# Fitting a nanobody to a PIN domain

The target is a PIN domain-containing protein from Bacteroidota, possibly just one domain of it. The site is mostly helical, with both hydrophobic and charged side chains.

Target sequence: MKQVLFDTNIILDIALNRKPFFDLSAKLFELIDRKKIKAHVTASTITDIYYIAKKDRGNEIAIQFILNLLEIVEVLGVDKNVIIAAINMELNDFEDAVQVSAARSNEIATIITRNKPDFTKSGLDVFTPAEFIESLK

Starting nanobody: QVQLVESGGGLVQAGGSLRLSCAASGISPRHGYMGWYRQAPGKERELVAGIFLLLNVPYYADSVKGRFTISRDNAKNTVYLQMNSLKPEDTAVYYCAAKYSLLDDYKYWGQGTQVTVSS

Structure prediction before any mutation:
Amino acid sequence: MKQVLFDTNIILDIALNRKPFFDLSAKLFELIDRKKIKAHVTASTITDIYYIAKKDRGNEIAIQFILNLLEIVEVLGVDKNVIIAAINMELNDFEDAVQVSAARSNEIATIITRNKPDFTKSGLDVFTPAEFIESLK
Amino acid sequence: QVQLVESGGGLVQAGGSLRLSCAASGISPRHGYMGWYRQAPGKERELVAGIFLLLNVPYYADSVKGRFTISRDNAKNTVYLQMNSLKPEDTAVYYCAAKYSLLDDYKYWGQGTQVTVSS
């Protein structure tokens, strides 16, 4: 079963109903539930989702969304070694570097993101949602 | 076999409310969505509201936002459409729809329930 890291926007597209991207993210979640892939997010992605969903729809709805999400995705740990490795990657965005570092520390070689240029120097296999879904056919 | 059964339609005065129910049997869609479409005479069937079932995320057509609320009960096989502040332009046959999988294009349809809003 292929292991992947989801960039934060993959989740936000569902939480905020962002068309046309919502449908592609929803297909990825169906693949997880059907056990075709195993998806991971970082702990910082969870806090970002909470903050944005709470602002849009309130605390109770944000917490319930996160509880539903946690039944489906795994959360990657971010310890001191992950942070140090992220600093040494020299990606333009430190948050992106932490995500890449966490994925590497857990032997995850694939990231799914709408923003491929942000991860070009990551050393991971970088897919958009549409590219990844097509690659499984 | 999959069946979707709507109920709750009827005649109501403008400004009033109705609650539609859709019960699914035969199979419980898990990965796709359940929701409501409507079709007024001479018009195409249009989306009203739906729920992405896996994460329980509702969504709405702009024309009903703030007036209609979609929900589902704890059993997960029934969805409801609470329709408030009804207008004559909401008059239509309302169809429950379900998609078993987002990875294919097949949709299941109910028989429809008439909603009539008088001025």

Numbering is sequential along each chain, not by an antibody scheme. Structures and outcomes alike are computed, not measured, with each effect judged by a prediction model's interface score. Every replacement is in the nanobody, and each mutant is built from and compared with the running best.

## The three loops against the helices

The first mutant is R30L/L55F/S101W. Binder Arg30 forms a salt bridge with target Asp33, Leu55 nestles among target Ile14, Phe29, Phe65, Asn68 and Ile72, and Ser101 hydrogen-bonds to target Glu30. The mutant is far inferior by the score. It has no reliable pose, though removing two polar partners of acidic residues is a plausible cost.

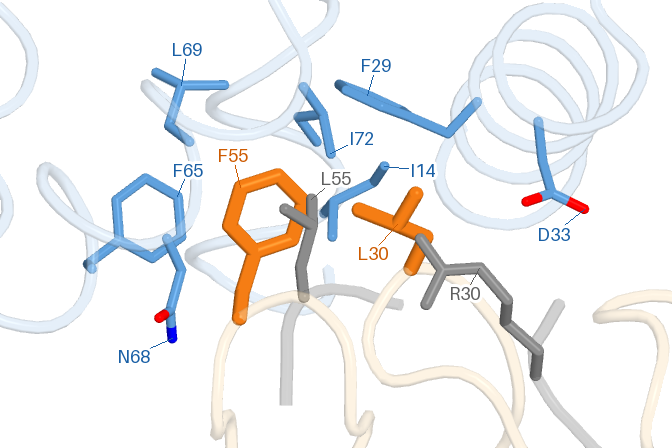
L55F and R30L near target Phe29, Asp33 and Phe65, with old side chains gray, new ones orange and target residues blue. In every panel, a dashed line is a polar contact in that particular model; a bond that most other predictions lack is treated as absent in the text.

H31Y/L102M/L103R replaces a histidine touching target Glu30, Asp33 and Arg34, and two leucines that together cover target Ala26, Lys27, Glu30 and Leu31. By the score it is far inferior. Its placement is uncertain, but the new arginine may be unwelcome beside target Lys27.

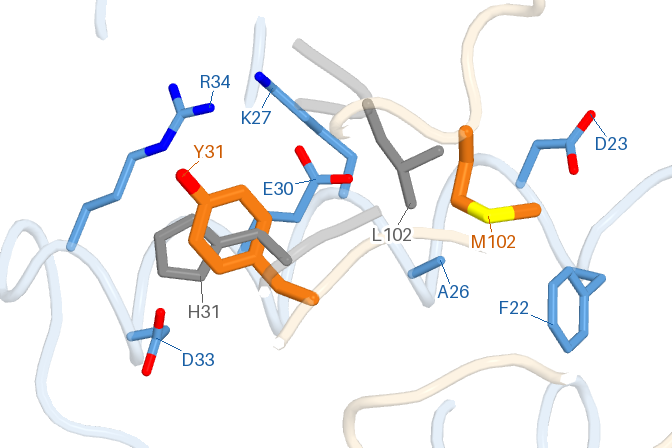
L102M and H31Y near target Ala26, Lys27, Glu30 and Asp33.

F52L/L54Y/L55G changes Leu55 and two CDR2 neighbors: Phe52, resting on target Ile14, Phe22, Ala26 and Phe29, and Leu54, on target Phe29, Asp33 and Ile72. This too is far inferior, with no dependable pose. Shrinking positions 52 and 55 probably hollows out the hydrophobic contact.

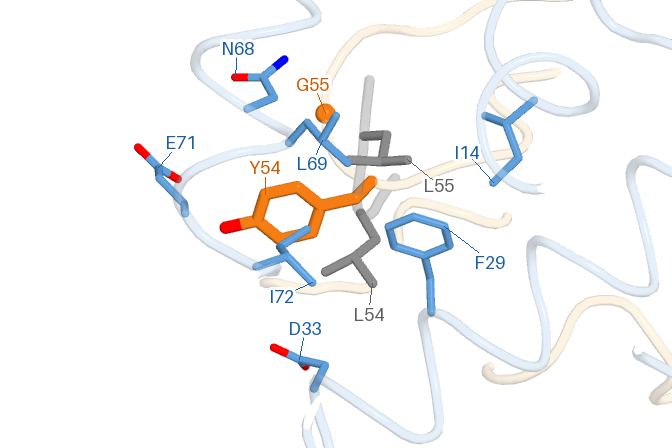
L55G and L54Y, overlaid on the earlier pose, near target Phe29, Asn68 and Ile72.

In L54R/V57T/Y59P, Leu54 goes along with Val57, which touches target Ile14 and Phe65, and Tyr59, which grazes target Asn17. The result is far inferior and cannot be placed confidently. Arginine and threonine likely suit the greasy surface less well, and proline may distort the backbone.

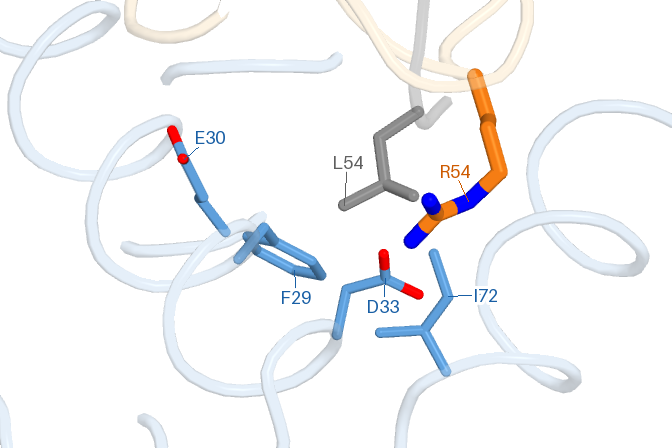
L54R, overlaid on the earlier pose, near target Phe29, Asp33 and Ile72.

F52W/L103I alters the ring beside target Phe22 and the leucine against target Lys27, Glu30 and Leu31. The score rates it far inferior. Both new residues keep those partners, but binder Leu55 loses its backbone hydrogen bond to target Asn68. The bulky tryptophan may nudge CDR2 out of position.

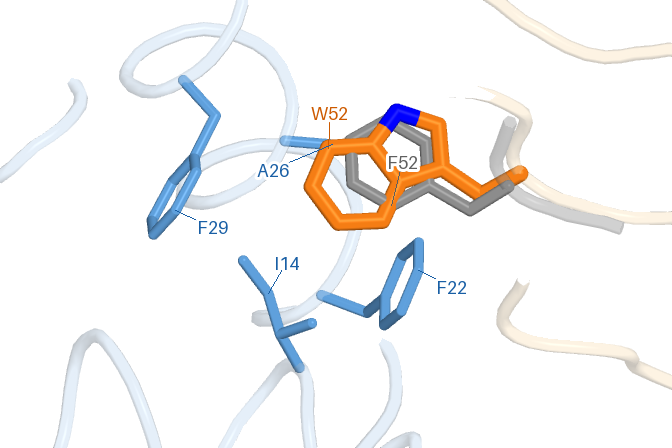
F52W among target Ile14, Phe22, Ala26 and Phe29.

## CDR3 and the flanks of CDR2

P58I/L102Y/L103I repeats the replacement at 103, adding changes to Pro58, which brushes target Arg57, and Leu102, which lies on target Ala26 and Lys27. It is superior by the score and becomes the running best. Tyr102 extends to target Phe22 and Asp23, while the backbones of Ile58 and Ile103 hydrogen-bond to target Arg57 and Glu30, respectively. Any of these could help, and the tolerance for Ile103 suggests that tryptophan was the previous mutant's problem.

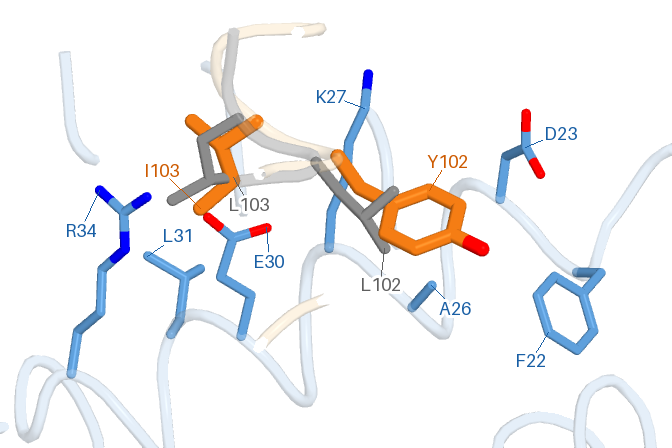
L102Y and L103I along target Phe22, Asp23, Lys27 and Glu30.

Next comes Y59D/S101P/I103M. Binder Tyr59 now leans on target Asn17, Ser101 bonds to target Glu30 and Arg34, and Ile103 covers target Lys27, Glu30 and Leu31. The mutant proves far inferior. Asp59 gains a salt bridge to target Lys19, but Met103 makes no lasting contact and Tyr102 leaves target Phe22 and Asp23. Proline, lacking serine's hydroxyl and flexibility, may reshape CDR3.

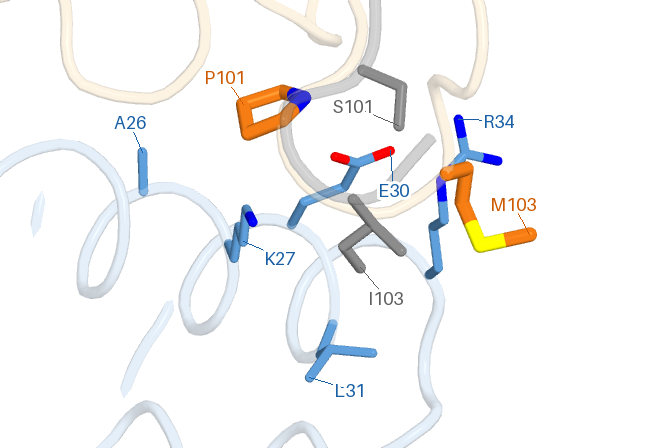
S101P and I103M near target Lys27, Glu30 and Leu31.

R30N/F52V removes the salt bridge to target Asp33 and the ring on target Ile14, Phe22 and Ala26. It scores as far inferior, and no trustworthy pose emerges. Valine is probably too short to fill the ring's space, though the lost charge may also matter.

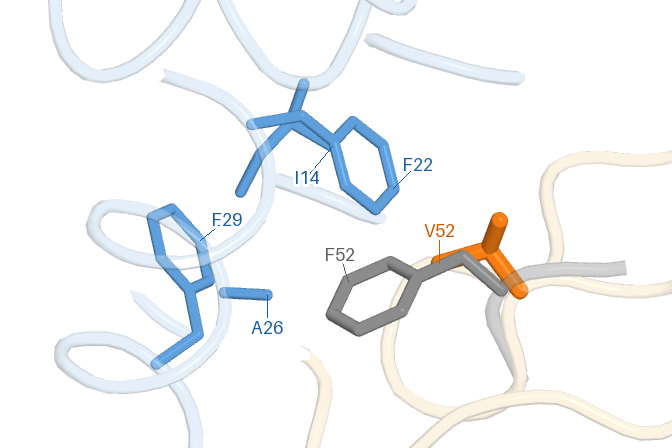
F52V facing target Ile14, Phe22, Ala26 and Phe29.

Y59R/S101G revisits the tyrosine on target Asn17 and the serine bonded to target Glu30 and Arg34. The pair is far inferior by the score. Arg59 sits near the like charge of target Lys19, Gly101 loses the hydrogen bonds, and binder Tyr102 again slips off target Phe22 and Asp23. Serine may therefore help hold CDR3 in place.

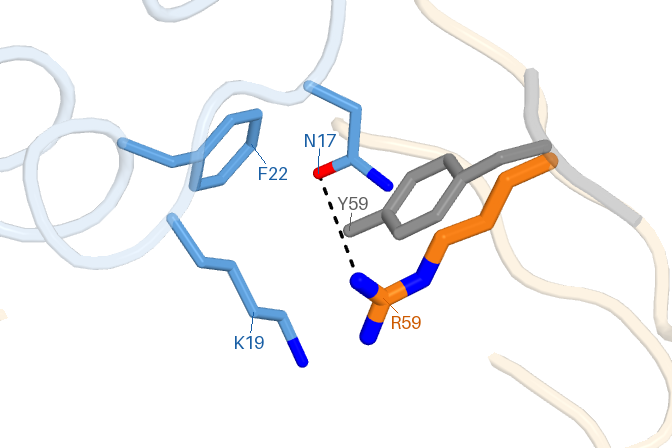
Y59R beside target Asn17, Lys19 and Phe22.

F52Y/Y100E/D104E changes the ring on target Ile14, Phe22 and Ala26, a tyrosine without steady contact, and an aspartate paired with target Arg34. The score finds it superior, making it the running best. Tyr52 keeps the ring's partners, neither glutamate holds a contact, and binder His31 gains a hydrogen bond to target Arg34. These contacts do not clearly explain the gain.

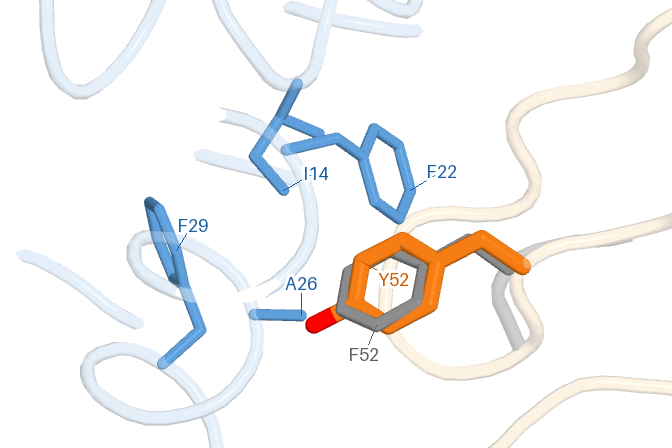
F52Y against target Ile14, Phe22, Ala26 and Phe29.

## The hydrophobic patch and its acidic rim

L54M/Y59F replaces the leucine on target Phe29, Asp33 and Ile72 and the tyrosine on target Asn17. It is about level by the score, so the running best stays. Both new side chains keep the same partners, suggesting room for conservative changes.

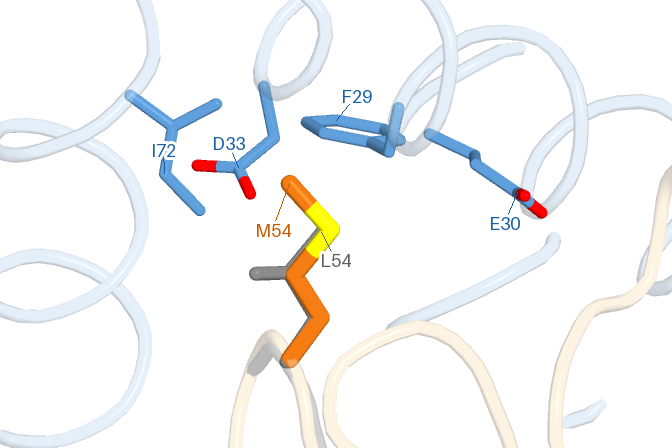
L54M near target Phe29, Asp33 and Ile72.

H31D/Y59F/S101E combines the same change at 59 with replacements of His31, hydrogen-bonded to target Asp33 and Arg34, and Ser101, bonded to target Glu30. This combination is far inferior. Both new acids lie near target Glu30, and Asp31 also approaches target Asp33. Repulsion likely outweighs the salt bridge that Glu101 makes with target Arg34.

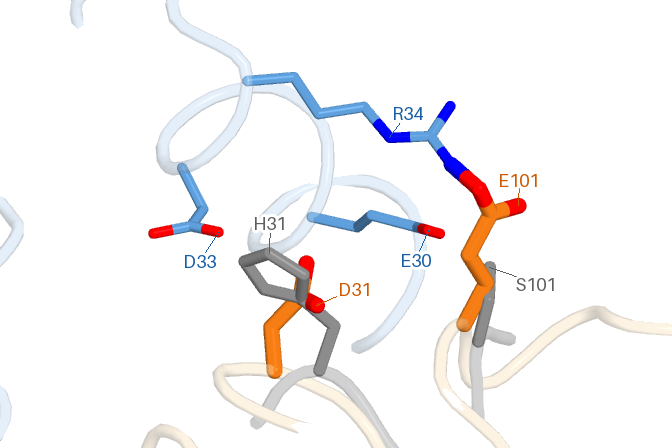
H31D and S101E near target Glu30, Asp33 and Arg34.

Y52I/L55R/Y102D exchanges two rings touching target Phe22 and Ala26, plus the leucine among target Phe29, Phe65 and Ile72. It comes out far inferior, without a reliable pose. Losing both rings while bringing charges onto hydrophobic surface is the probable cause.

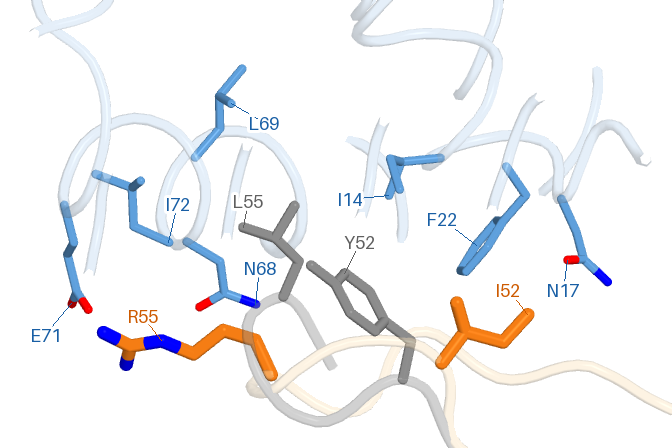
L55R and Y52I, overlaid on the earlier pose, near target Ile14, Phe22 and Ile72.

## CDR1 and the neighboring loops

G32Y/Y33W changes two CDR1 residues that have no steady hold on the target. The mutant is superior by the score and is carried forward. Tyr32 lies against target Glu30 and Asp33 and hydrogen-bonds to the latter, taking over from binder His31, while Trp33 reaches target Phe22. The added aromatic surface probably helps, though the two contributions cannot be separated.

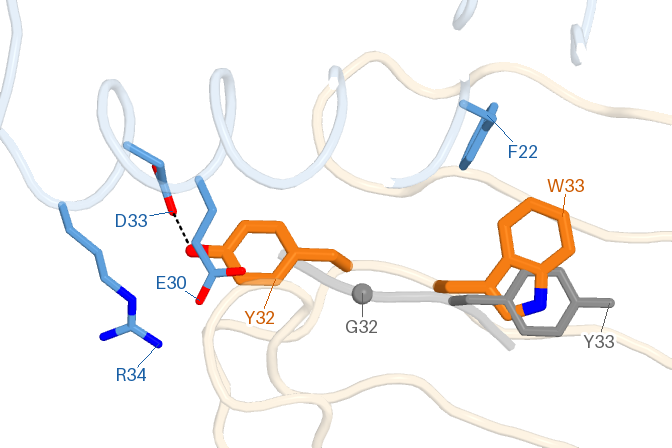
G32Y and Y33W near target Phe22, Glu30 and Asp33.

R30Q/E100D/I103Q replaces the arginine paired with target Asp33, a glutamate without steady contact, and the isoleucine on target Lys27, Glu30 and Leu31. Against the running best it is far inferior. Gln30 and Asp100 only graze the target, and Gln103 retains just target Lys27. The lost salt bridge and thinner packing likely both count.

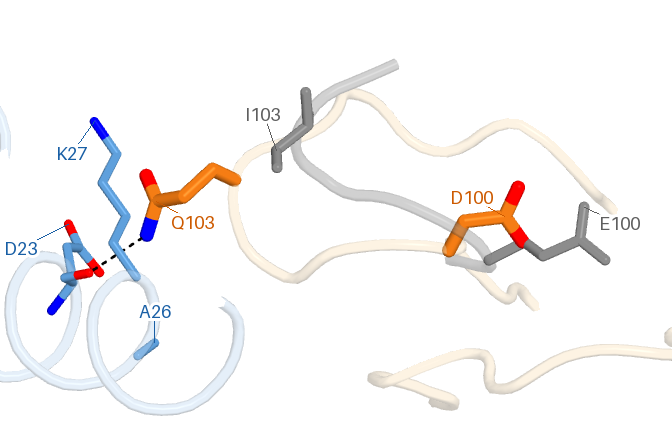
I103Q and E100D near target Asp23, Ala26 and Lys27, with the old binder overlaid on the new pose.

In Y52F/L54F/Y59L, the outgoing Tyr52 touches target Ile14, Phe22 and Ala26, Leu54 touches target Phe29, Asp33 and Ile72, and Tyr59 by now hydrogen-bonds to the backbone of target Ile14. The mutant is inferior by the score. The new side chains pack similarly, but that bond disappears, and binder Trp33 and Tyr102 lose target Phe22, which may explain the decline.

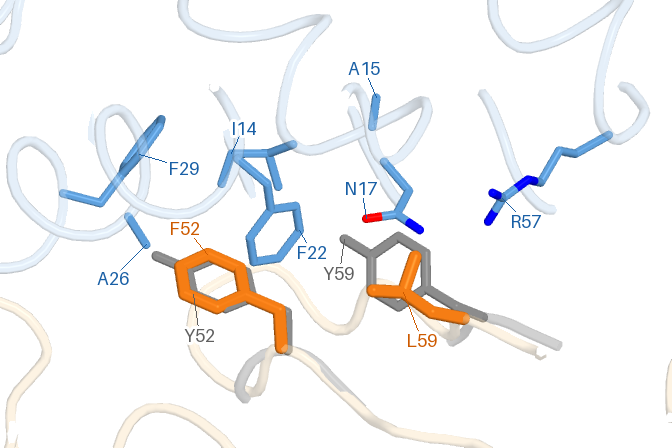
Y52F and Y59L near target Ile14, Asn17 and Phe22.

## What the target wants

The overall best combines P58I/L102Y/L103I, F52Y/Y100E/D104E and G32Y/Y33W. It is far superior to the start by the score, with a confidently predicted interface.

Final nanobody: QVQLVESGGGLVQAGGSLRLSCAASGISPRHYWMGWYRQAPGKERELVAGIYLLLNVIYYADSVKGRFTISRDNAKNTVYLQMNSLKPEDTAVYYCAAKESYIEDYKYWGQGTQVTVSS

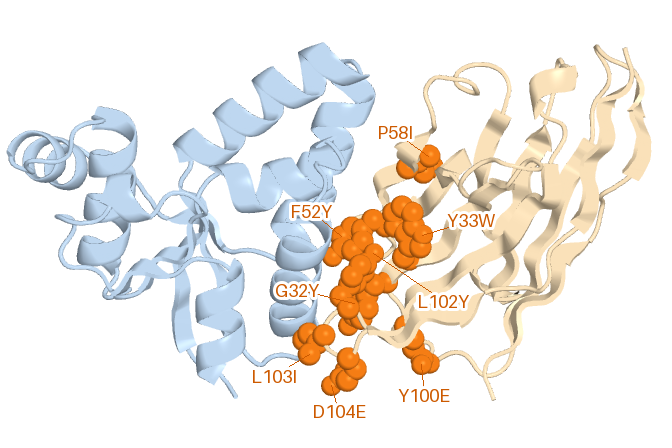
The final complex, with the target pale blue, the binder pale orange and side chains that differ from the start as orange spheres.

The predictions favor aromatic side chains around target Phe22, supplied by binder Trp33, Tyr52 and Tyr102. They favor aliphatic ones at binder 54, 55 and 57 over the patch formed by target Phe29, Phe65 and Ile72, and at 103 beside target Leu31. Target Glu30 and Asp33 are best met by hydrogen-bond donors or positive charge: binder Arg30, Tyr32, Ser101 and the CDR3 backbone.

Because replacements came in groups, the cautions are inferences. The predictions disfavor tryptophan or aliphatic residues at binder 52, arginine at 54 or 55, acids at 31 and 101, and giving up Arg30, Leu55, Ser101 or the ring at 59.